# Editing a helical minibinder against a Poribacteria protein

The target was an agglutinin C-terminal domain-containing protein from a Poribacteria bacterium, possibly just one domain of it. All structures and effects described here were computed, with the binding interface as the basis of comparison, and none was measured.

Target sequence: MPKVKYWDVWRSVRDTKQQFSNRQVQDALKASGLSKLQGLPLDNTYWGVSLETWQLILAYNGTDKKRYVKDTFDCDNFAILFAGSVADKFSINGAGIVIDYSGGHAYSALLVATENGLAFATIEPQNDQFVIKMDGMYDAEFGFIMLA

Starting design: SNEEKEARFARFIKRSSRRLERLFRRYLRASRSDSEESEKEVERLRKQIKRIVRAMLRAAVEIEEVVDSPAKFRALLRQIFKVLRRMGRLLNQ

A model of the two together, with the target as the first chain:
């Protein structure tokens, strides 16, 4: 697979990032498929990027995660590492960690800047790049979402 | 050595988890009050919690480069997941 270059991703982040308040994040959560989760946004302001930019970030991050996809499926580790990595590499605090109590699973939910405002997109770790249907292990019926 | 880095990670997460839980319990108690004093306390605690959570996430990124076993890596990160689950349980009470 062609390797996505850091500077291409960085420029996409620069070009599409938008700032949102803590209140806007909470409102977007209530309007999303994650509305049953307790929200814990810890910062006063958040950066979201376009869906296309999130797809580039995921592709870039995927160049180094072959051991997780090939050796084990582990949503919990992905969510923790992705939130840390995005903050470290792109200074974006918009990768949230969802904790689902029924399965003990964690997964990522991302702040997406859209033409209509702020939205959430959930990641399926095996595919890198789609909004998953909220069912089964990802039903989001009981748990919380933390954004650091 | 990598063993030393792993031991440091484990100690850091253990200490951070204890502090995080204490701060989060105070945060929740302060959040129940309406006073100006409680609002300032909530903001102060939230900033402290944010700093610890971010430090733990950064540590996870760093330890990924050190550990060569997927099973060992999962075990080390489980310590972070455990404290996050406890925070969420407290939030949902």
């Amino acid at each position: 697979m062609p390797k996505v270059k850091y500077w291409d991703v960085w420029r996409s982040v620069r070009d599409t990032k938008q700032q949102f308040s803590n209140r806007q994040v909470q409102d977007a959560l209530k309007a999303s498929g994650l509305s049953k989760l307790q929200g814990l946004p810890l910062d006063n302001t958040y950066w979201g990027v376009s869906l296309e930019t999130w797809q580039l970030i995921l592709a870039y991050n995927g160049t180094d995660k072959k051991r997780y996809v090939k050796d084990t499926f582990d949503c919990d580790n992905f969510a923790i590492l992705f939130a840390g990595s995005v903050a470290d590499k792109f200074s974006i605090n918009g990768a949230g960690i969802v904790i689902d109590y029924s399965g003990g699973h964690a997964y990522s939910a991302l702040l997406v800047a859209t033409e209509n405002g702020l939205a959430f997109a959930t990641i399926e770790p095996q595919n890198d790049q789609f909004v998953i249907k909220m069912d089964g292990m990802y039903d989001a019926e009981f748990g919380f979402i933390m954004l650091a | 050595s990598n063993e030393e880095k792993e031991a440091r990670f484990a100690r850091f997460i253990k200490r951070s988890s204890r502090r995080l839980e204490r701060l989060f319990r105070r945060y929740l108690r302060a959040s129940r009050s309406d006073s100006e004093e409680s609002e300032k306390e909530v903001e102060r605690l939230r900033k402290q919690i944010k700093r610890i959570v971010r430090a733990m996430l950064r540590a996870a990124v760093e330890i990924e480069e050190v550990v060569d076993s997927p099973a060992k890596f999962r075990a080390l990160l489980r310590q972070i997941f455990k404290v996050l689950r406890r925070m969420g349980r407290l939030l949902n009470q």

The 93-residue binder rested mainly on its second and third helices. Helix 2 lay along the target's L42–N44 loop, placing basic side chains against the acidic D43 and D88. Helix 3 covered the target's I80, I99 and M146 and ended near Q38, Y101 and F144. Each candidate was built on, and compared with, the best design so far, called the working design.

## F24→T + L84→I

Binder F24, in helix 1, lay against target L40, and binder L84, in helix 3, against target M146. Together the edits were predicted to destabilize the complex severely, leaving no reliable binding arrangement. Losing the aromatic ring or adding β-branching within a helix could have been responsible.

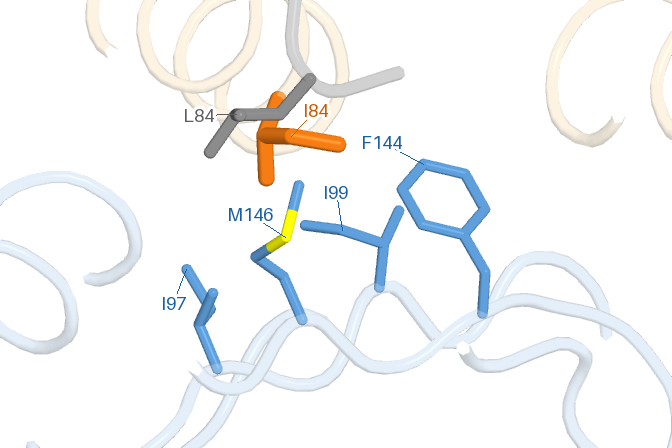
L84→I near target I97, I99, F144 and M146, with the old side chain gray, the new one orange and target residues blue. Dashes in these pictures mark polar contacts in a single prediction; the description keeps to bonds found in a majority of the models.

## A60→V + G88→L

Binder A60 grazed target I80 and L81, while the backbone of binder G88 hydrogen-bonded to target Y101. This candidate was predicted to destabilize the complex. V60 packed more fully and L88 reached target Q38 and F142–F144, but the backbone bonds to Y101 disappeared. Added bulk may have pushed the helices out of place.

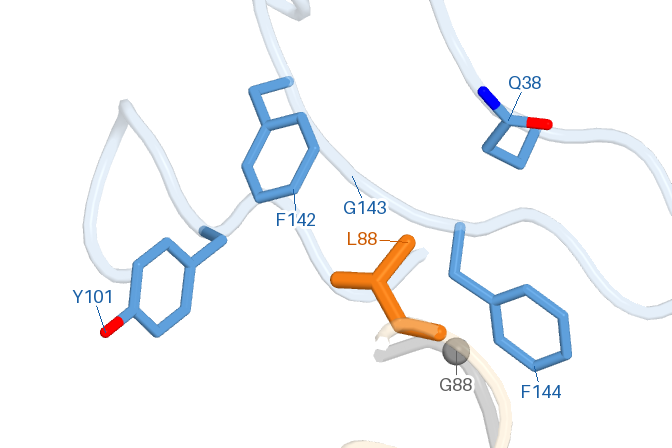
G88→L near target Q38, Y101, F142, G143 and F144.

## V53→E + R74→K

Binder V53 sat against target L42 and M146; binder R74 only brushed target T72, D74 and N77. The prediction was a large destabilization, with no dependable placement of the binder. Burying a charge among nonpolar residues at 53 was the likelier cause, although neither edit was tested alone.

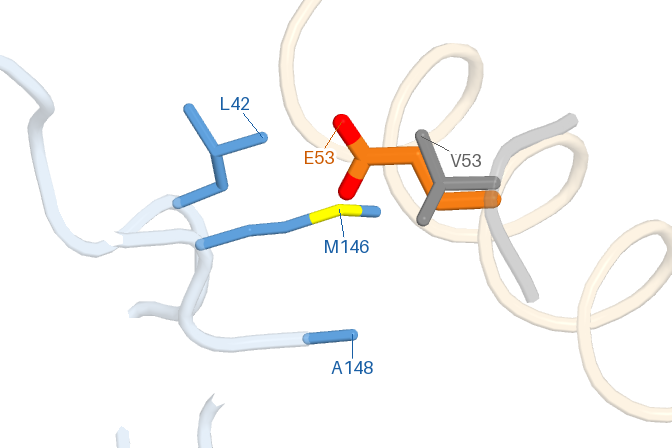
V53→E near target L42, M146 and A148.

## F24→A + I49→V

Binder F24 and I49 contacted target L40 and L42, respectively. Shortening both was predicted to destabilize the complex greatly. V49 still reached L42, but A24 made no lasting target contact. Both candidates lacking F24 fared badly, suggesting that the ring mattered, though each carried another edit.

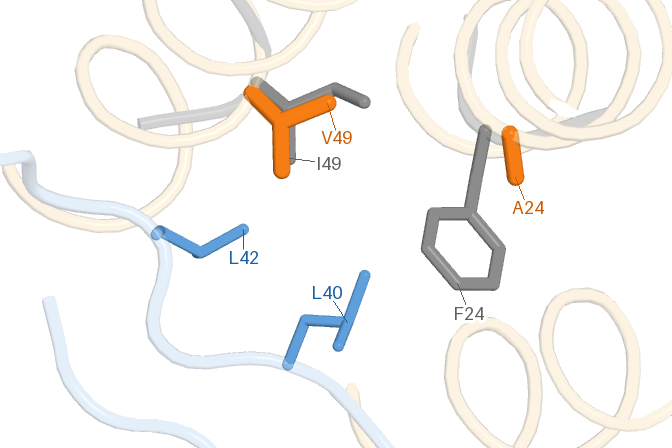
I49→V + F24→A near target L40 and L42.

## R74→D

Binder R74, early in helix 3, had only glancing contact with target T72, D74 and N77. Aspartate was predicted to stabilize the complex, and this candidate became the working design. The new side chain hydrogen-bonded to target N77, which perhaps outweighed repulsion from the target's own D74.

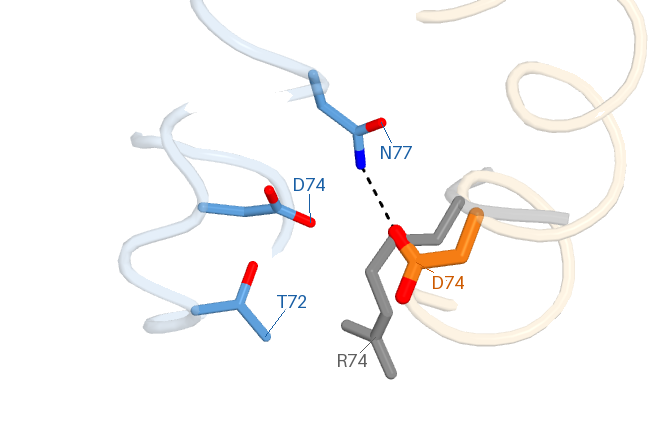
R74→D near target T72, D74 and N77.

## L91→A

Near the end of helix 3, binder L91 rested on target Q38 and F144. Predicted stability was essentially unchanged, and the edit was not kept. Alanine still touched both residues, so leucine's full length appeared unnecessary.

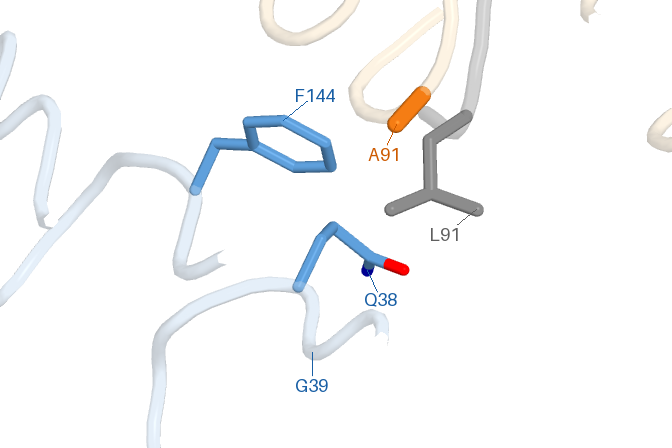
L91→A near target Q38, G39 and F144.

## L84→Y + L91→S

Binder L84 contacted target I99 and M146, and binder L91 met target Q38 and F144. The pair was predicted to destabilize the complex. Y84 traded I99 for target I80 and I97, S91 lost Q38, and binder G88 no longer bonded to target Y101. Tyrosine may have been too large for this site, though serine could have contributed.

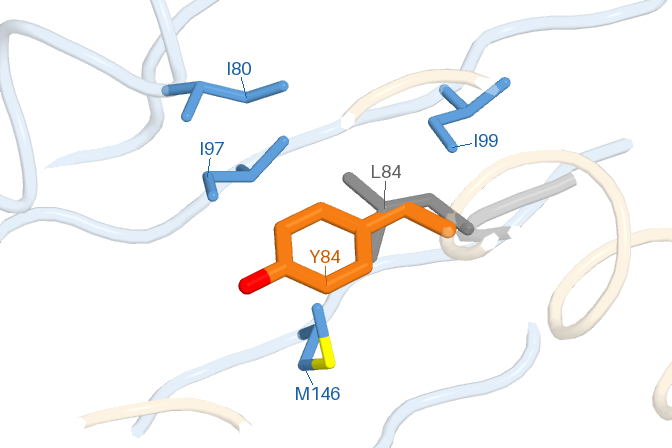
L84→Y near target I80, I97, I99 and M146.

## L91→E

An acid replaced the binder leucine lying on target Q38 and F144. Destabilization was predicted. E91 retained those neighbors and hydrogen-bonded to the backbone of target G39, but binder L84 lost target M146. The new bond perhaps failed to repay the cost of partly burying a carboxylate.

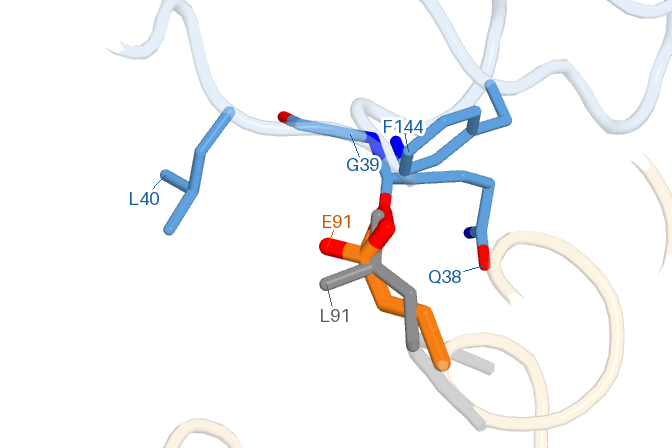
L91→E near target Q38, G39, L40 and F144.

## R54→M + L91→G

Binder R54 formed a salt bridge with target D43 and a hydrogen bond to the backbone of target A148; binder L91 touched target Q38 and F144. These edits were predicted to destabilize the complex. M54 kept only packing against A148, and G91 scarcely reached Q38. Lost polar bonds, lost packing or glycine's poor helix propensity could each have mattered.

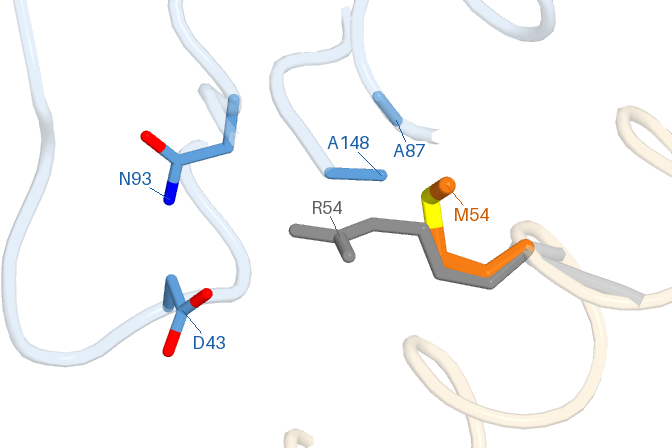
R54→M near target D43, A87, N93 and A148.

## L77→M + L91→K

Binder L77 leaned on target N77, and binder L91 on target Q38 and F144. The computed stability held steady, so the working design stood. M77 additionally reached target I80, while K91 kept only Q38. The changes may have offset one another, or both may have been minor.

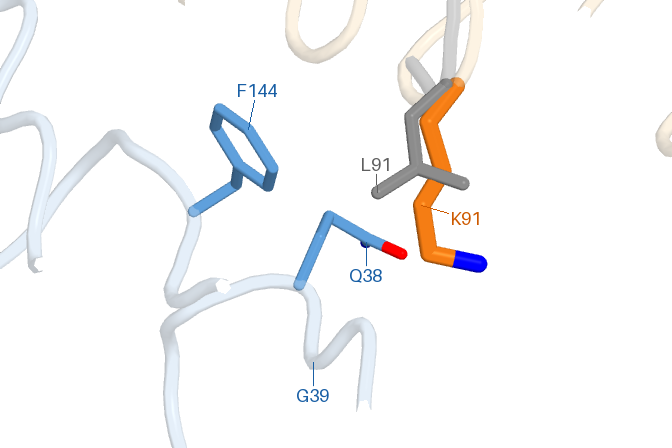
L91→K near target Q38, G39 and F144.

## R46→N

Binder R46, in helix 2, packed against target L42 and hydrogen-bonded to N44 and the backbone of L42 and D43. This single edit was predicted to destabilize the complex sharply. Asparagine retained the L42 interactions but lost D43 and N44. Arginine's reach and multiple hydrogen-bond donors probably let it span the loop.

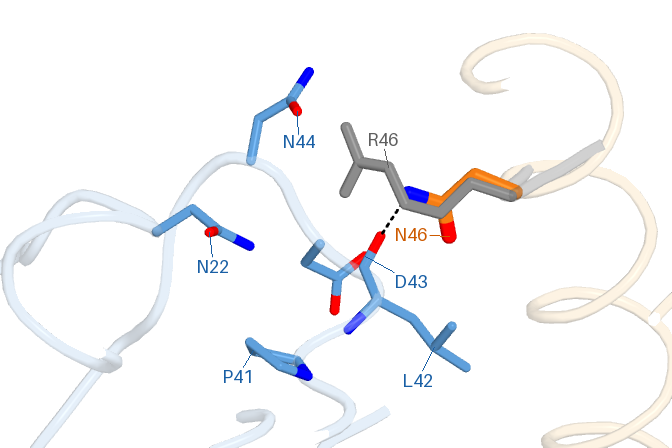
R46→N near target N22, P41, L42, D43 and N44.

## K50→I

Binder K50 lay against target L42 and D43, forming a salt bridge with the latter. Isoleucine made no appreciable difference to predicted stability and was not retained. It preserved the packing without the bridge, which may have been dispensable because binder R54 also paired with D43.

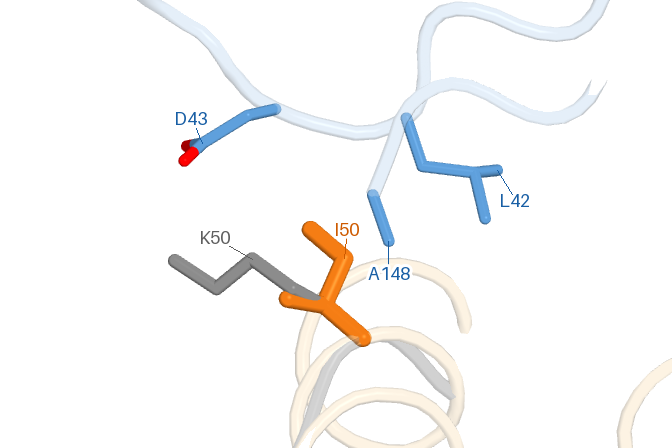
K50→I near target L42, D43 and A148.

## K50→R + F81→M

Binder K50 paired with target D43, while binder F81 sat among target D76, N77, I80, I99 and A106. The combination was predicted to stabilize the complex and became the working design. R50 kept the salt bridge, bonded to the backbone of target L42 and reached A148. M81 kept its neighbors except N77, and binder R85 gained a salt bridge to target D76. Arginine's extra bonding or methionine's flexibility could explain the gain; their contributions were not separated.

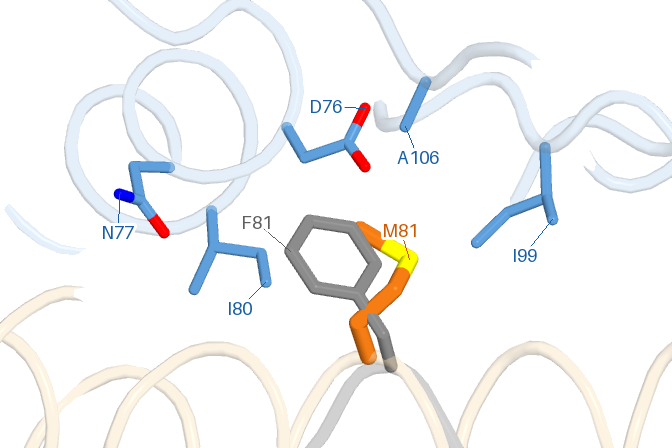
F81→M near target D76, N77, I80, I99 and A106.

## A60→F

Binder A60, in helix 2, lay just within reach of target I80 and L81. Phenylalanine was predicted to destabilize the complex. It packed against both, but binder D74 lost its bond to target N77, and binder V53 left target L42. As with the earlier valine candidate, extra bulk here may have disturbed the fit elsewhere.

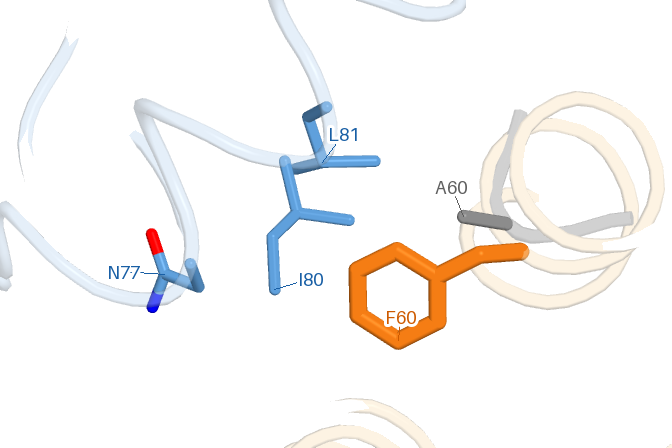
A60→F near target N77, I80 and L81.

## S69→E + N92→I

Binder S69, in a loop, had no persistent target partner; binder N92 touched target Y101 and F142. The predicted effect was neutral, and neither edit was carried forward. E69 also found no partner. I92 added target G143, a gain possibly offset by the loss of binder G88's bond to Y101.

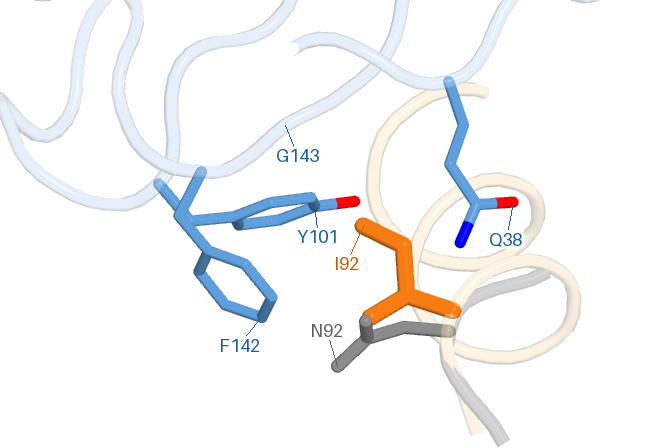
N92→I near target Q38, Y101, F142 and G143.

## F73→L + R78→Y

Binder F73 contacted target L81, whereas binder R78 made no regular contact. Predicted stability stayed about level, leaving the working design in place. Neither new residue engaged the target consistently, but binder L77 reached L81 and may have compensated.

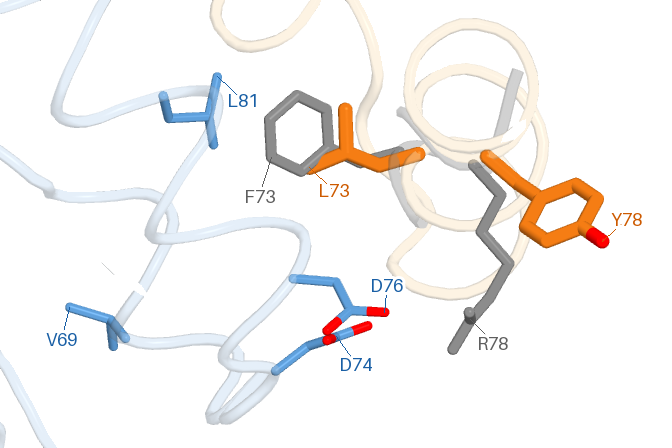
F73→L + R78→Y near target V69, D74, D76 and L81.

## N92→D

Binder N92 lay beside target Y101 and F142. Aspartate was predicted neither to stabilize nor to destabilize the complex and was not adopted. It exchanged the Y101 contact for a hydrogen bond to target Q38, apparently an even trade.

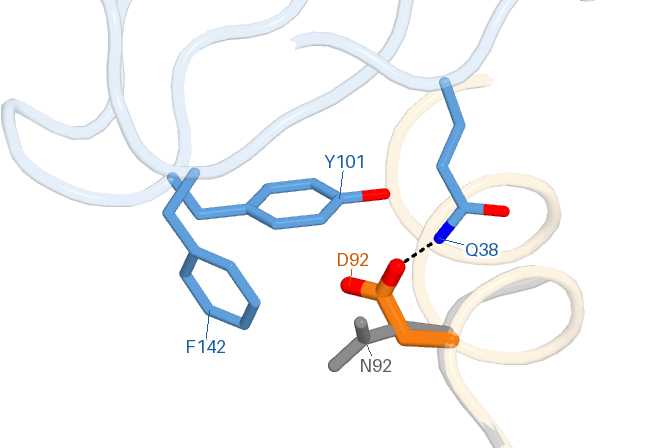
N92→D near target Q38, Y101 and F142.

## E43→Q

Binder E43, in helix 2, hydrogen-bonded to target N44. Glutamine left the computed stability much as it was and was not kept. It made no sustained contact, suggesting that the original bond contributed little.

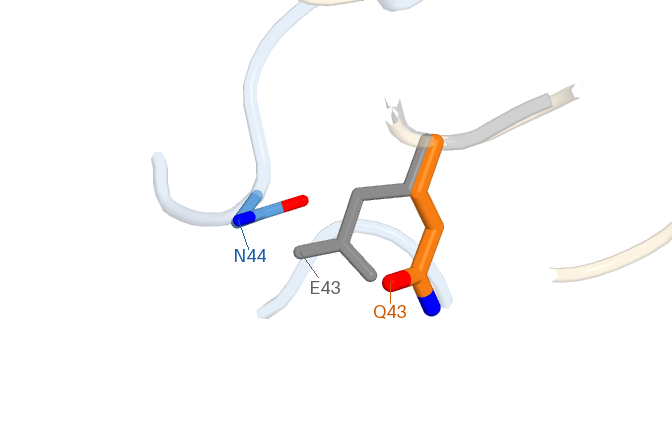
E43→Q near target N44.

## The final design

The best design carried K50→R + R74→D + F81→M. Its interface was predicted with confidence, and its complex was predicted to be far more stable than the starting one.

Final design: SNEEKEARFARFIKRSSRRLERLFRRYLRASRSDSEESEKEVERLRKQIRRIVRAMLRAAVEIEEVVDSPAKFDALLRQIMKVLRRMGRLLNQ

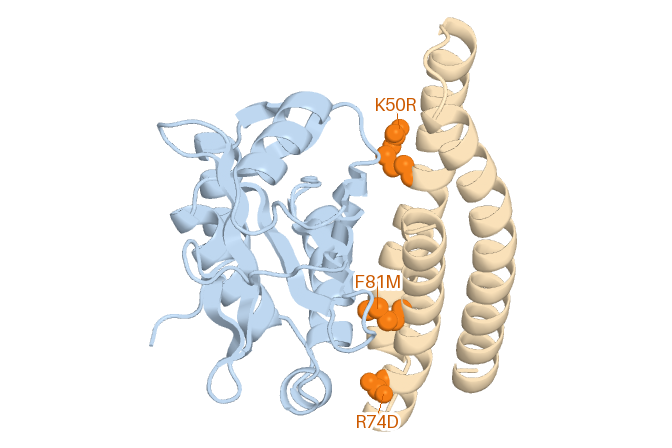
The final complex, with the target pale blue, the binder pale orange and side chains differing from the start as orange spheres.

## What the target wants

At the target's L42–N44 loop and A148, the predictions favored long, basic hydrogen-bond donors. Binder R46 had the clearest support, while the evidence for R50 and R54 came from paired edits. Binder D74 offered a short hydrogen-bond acceptor that suited target N77.

Across target L40, L42, I80, I99 and M146, the predictions favored nonpolar side chains: an aromatic at binder 24 and moderately sized residues at 49, 53, 81 and 84. These preferences also rested on combined edits. Small residues were preferred at binder 60 and 88, the latter bonding through its backbone to target Y101. Binder 43 and 92 tolerated the changes tried, and 91 accepted alanine.

The predictions argued against shortening binder R46, adding bulk at 60, and placing glutamate at 91 or, less certainly, at 53. Added contacts at one position often came with losses elsewhere and did not by themselves raise predicted stability.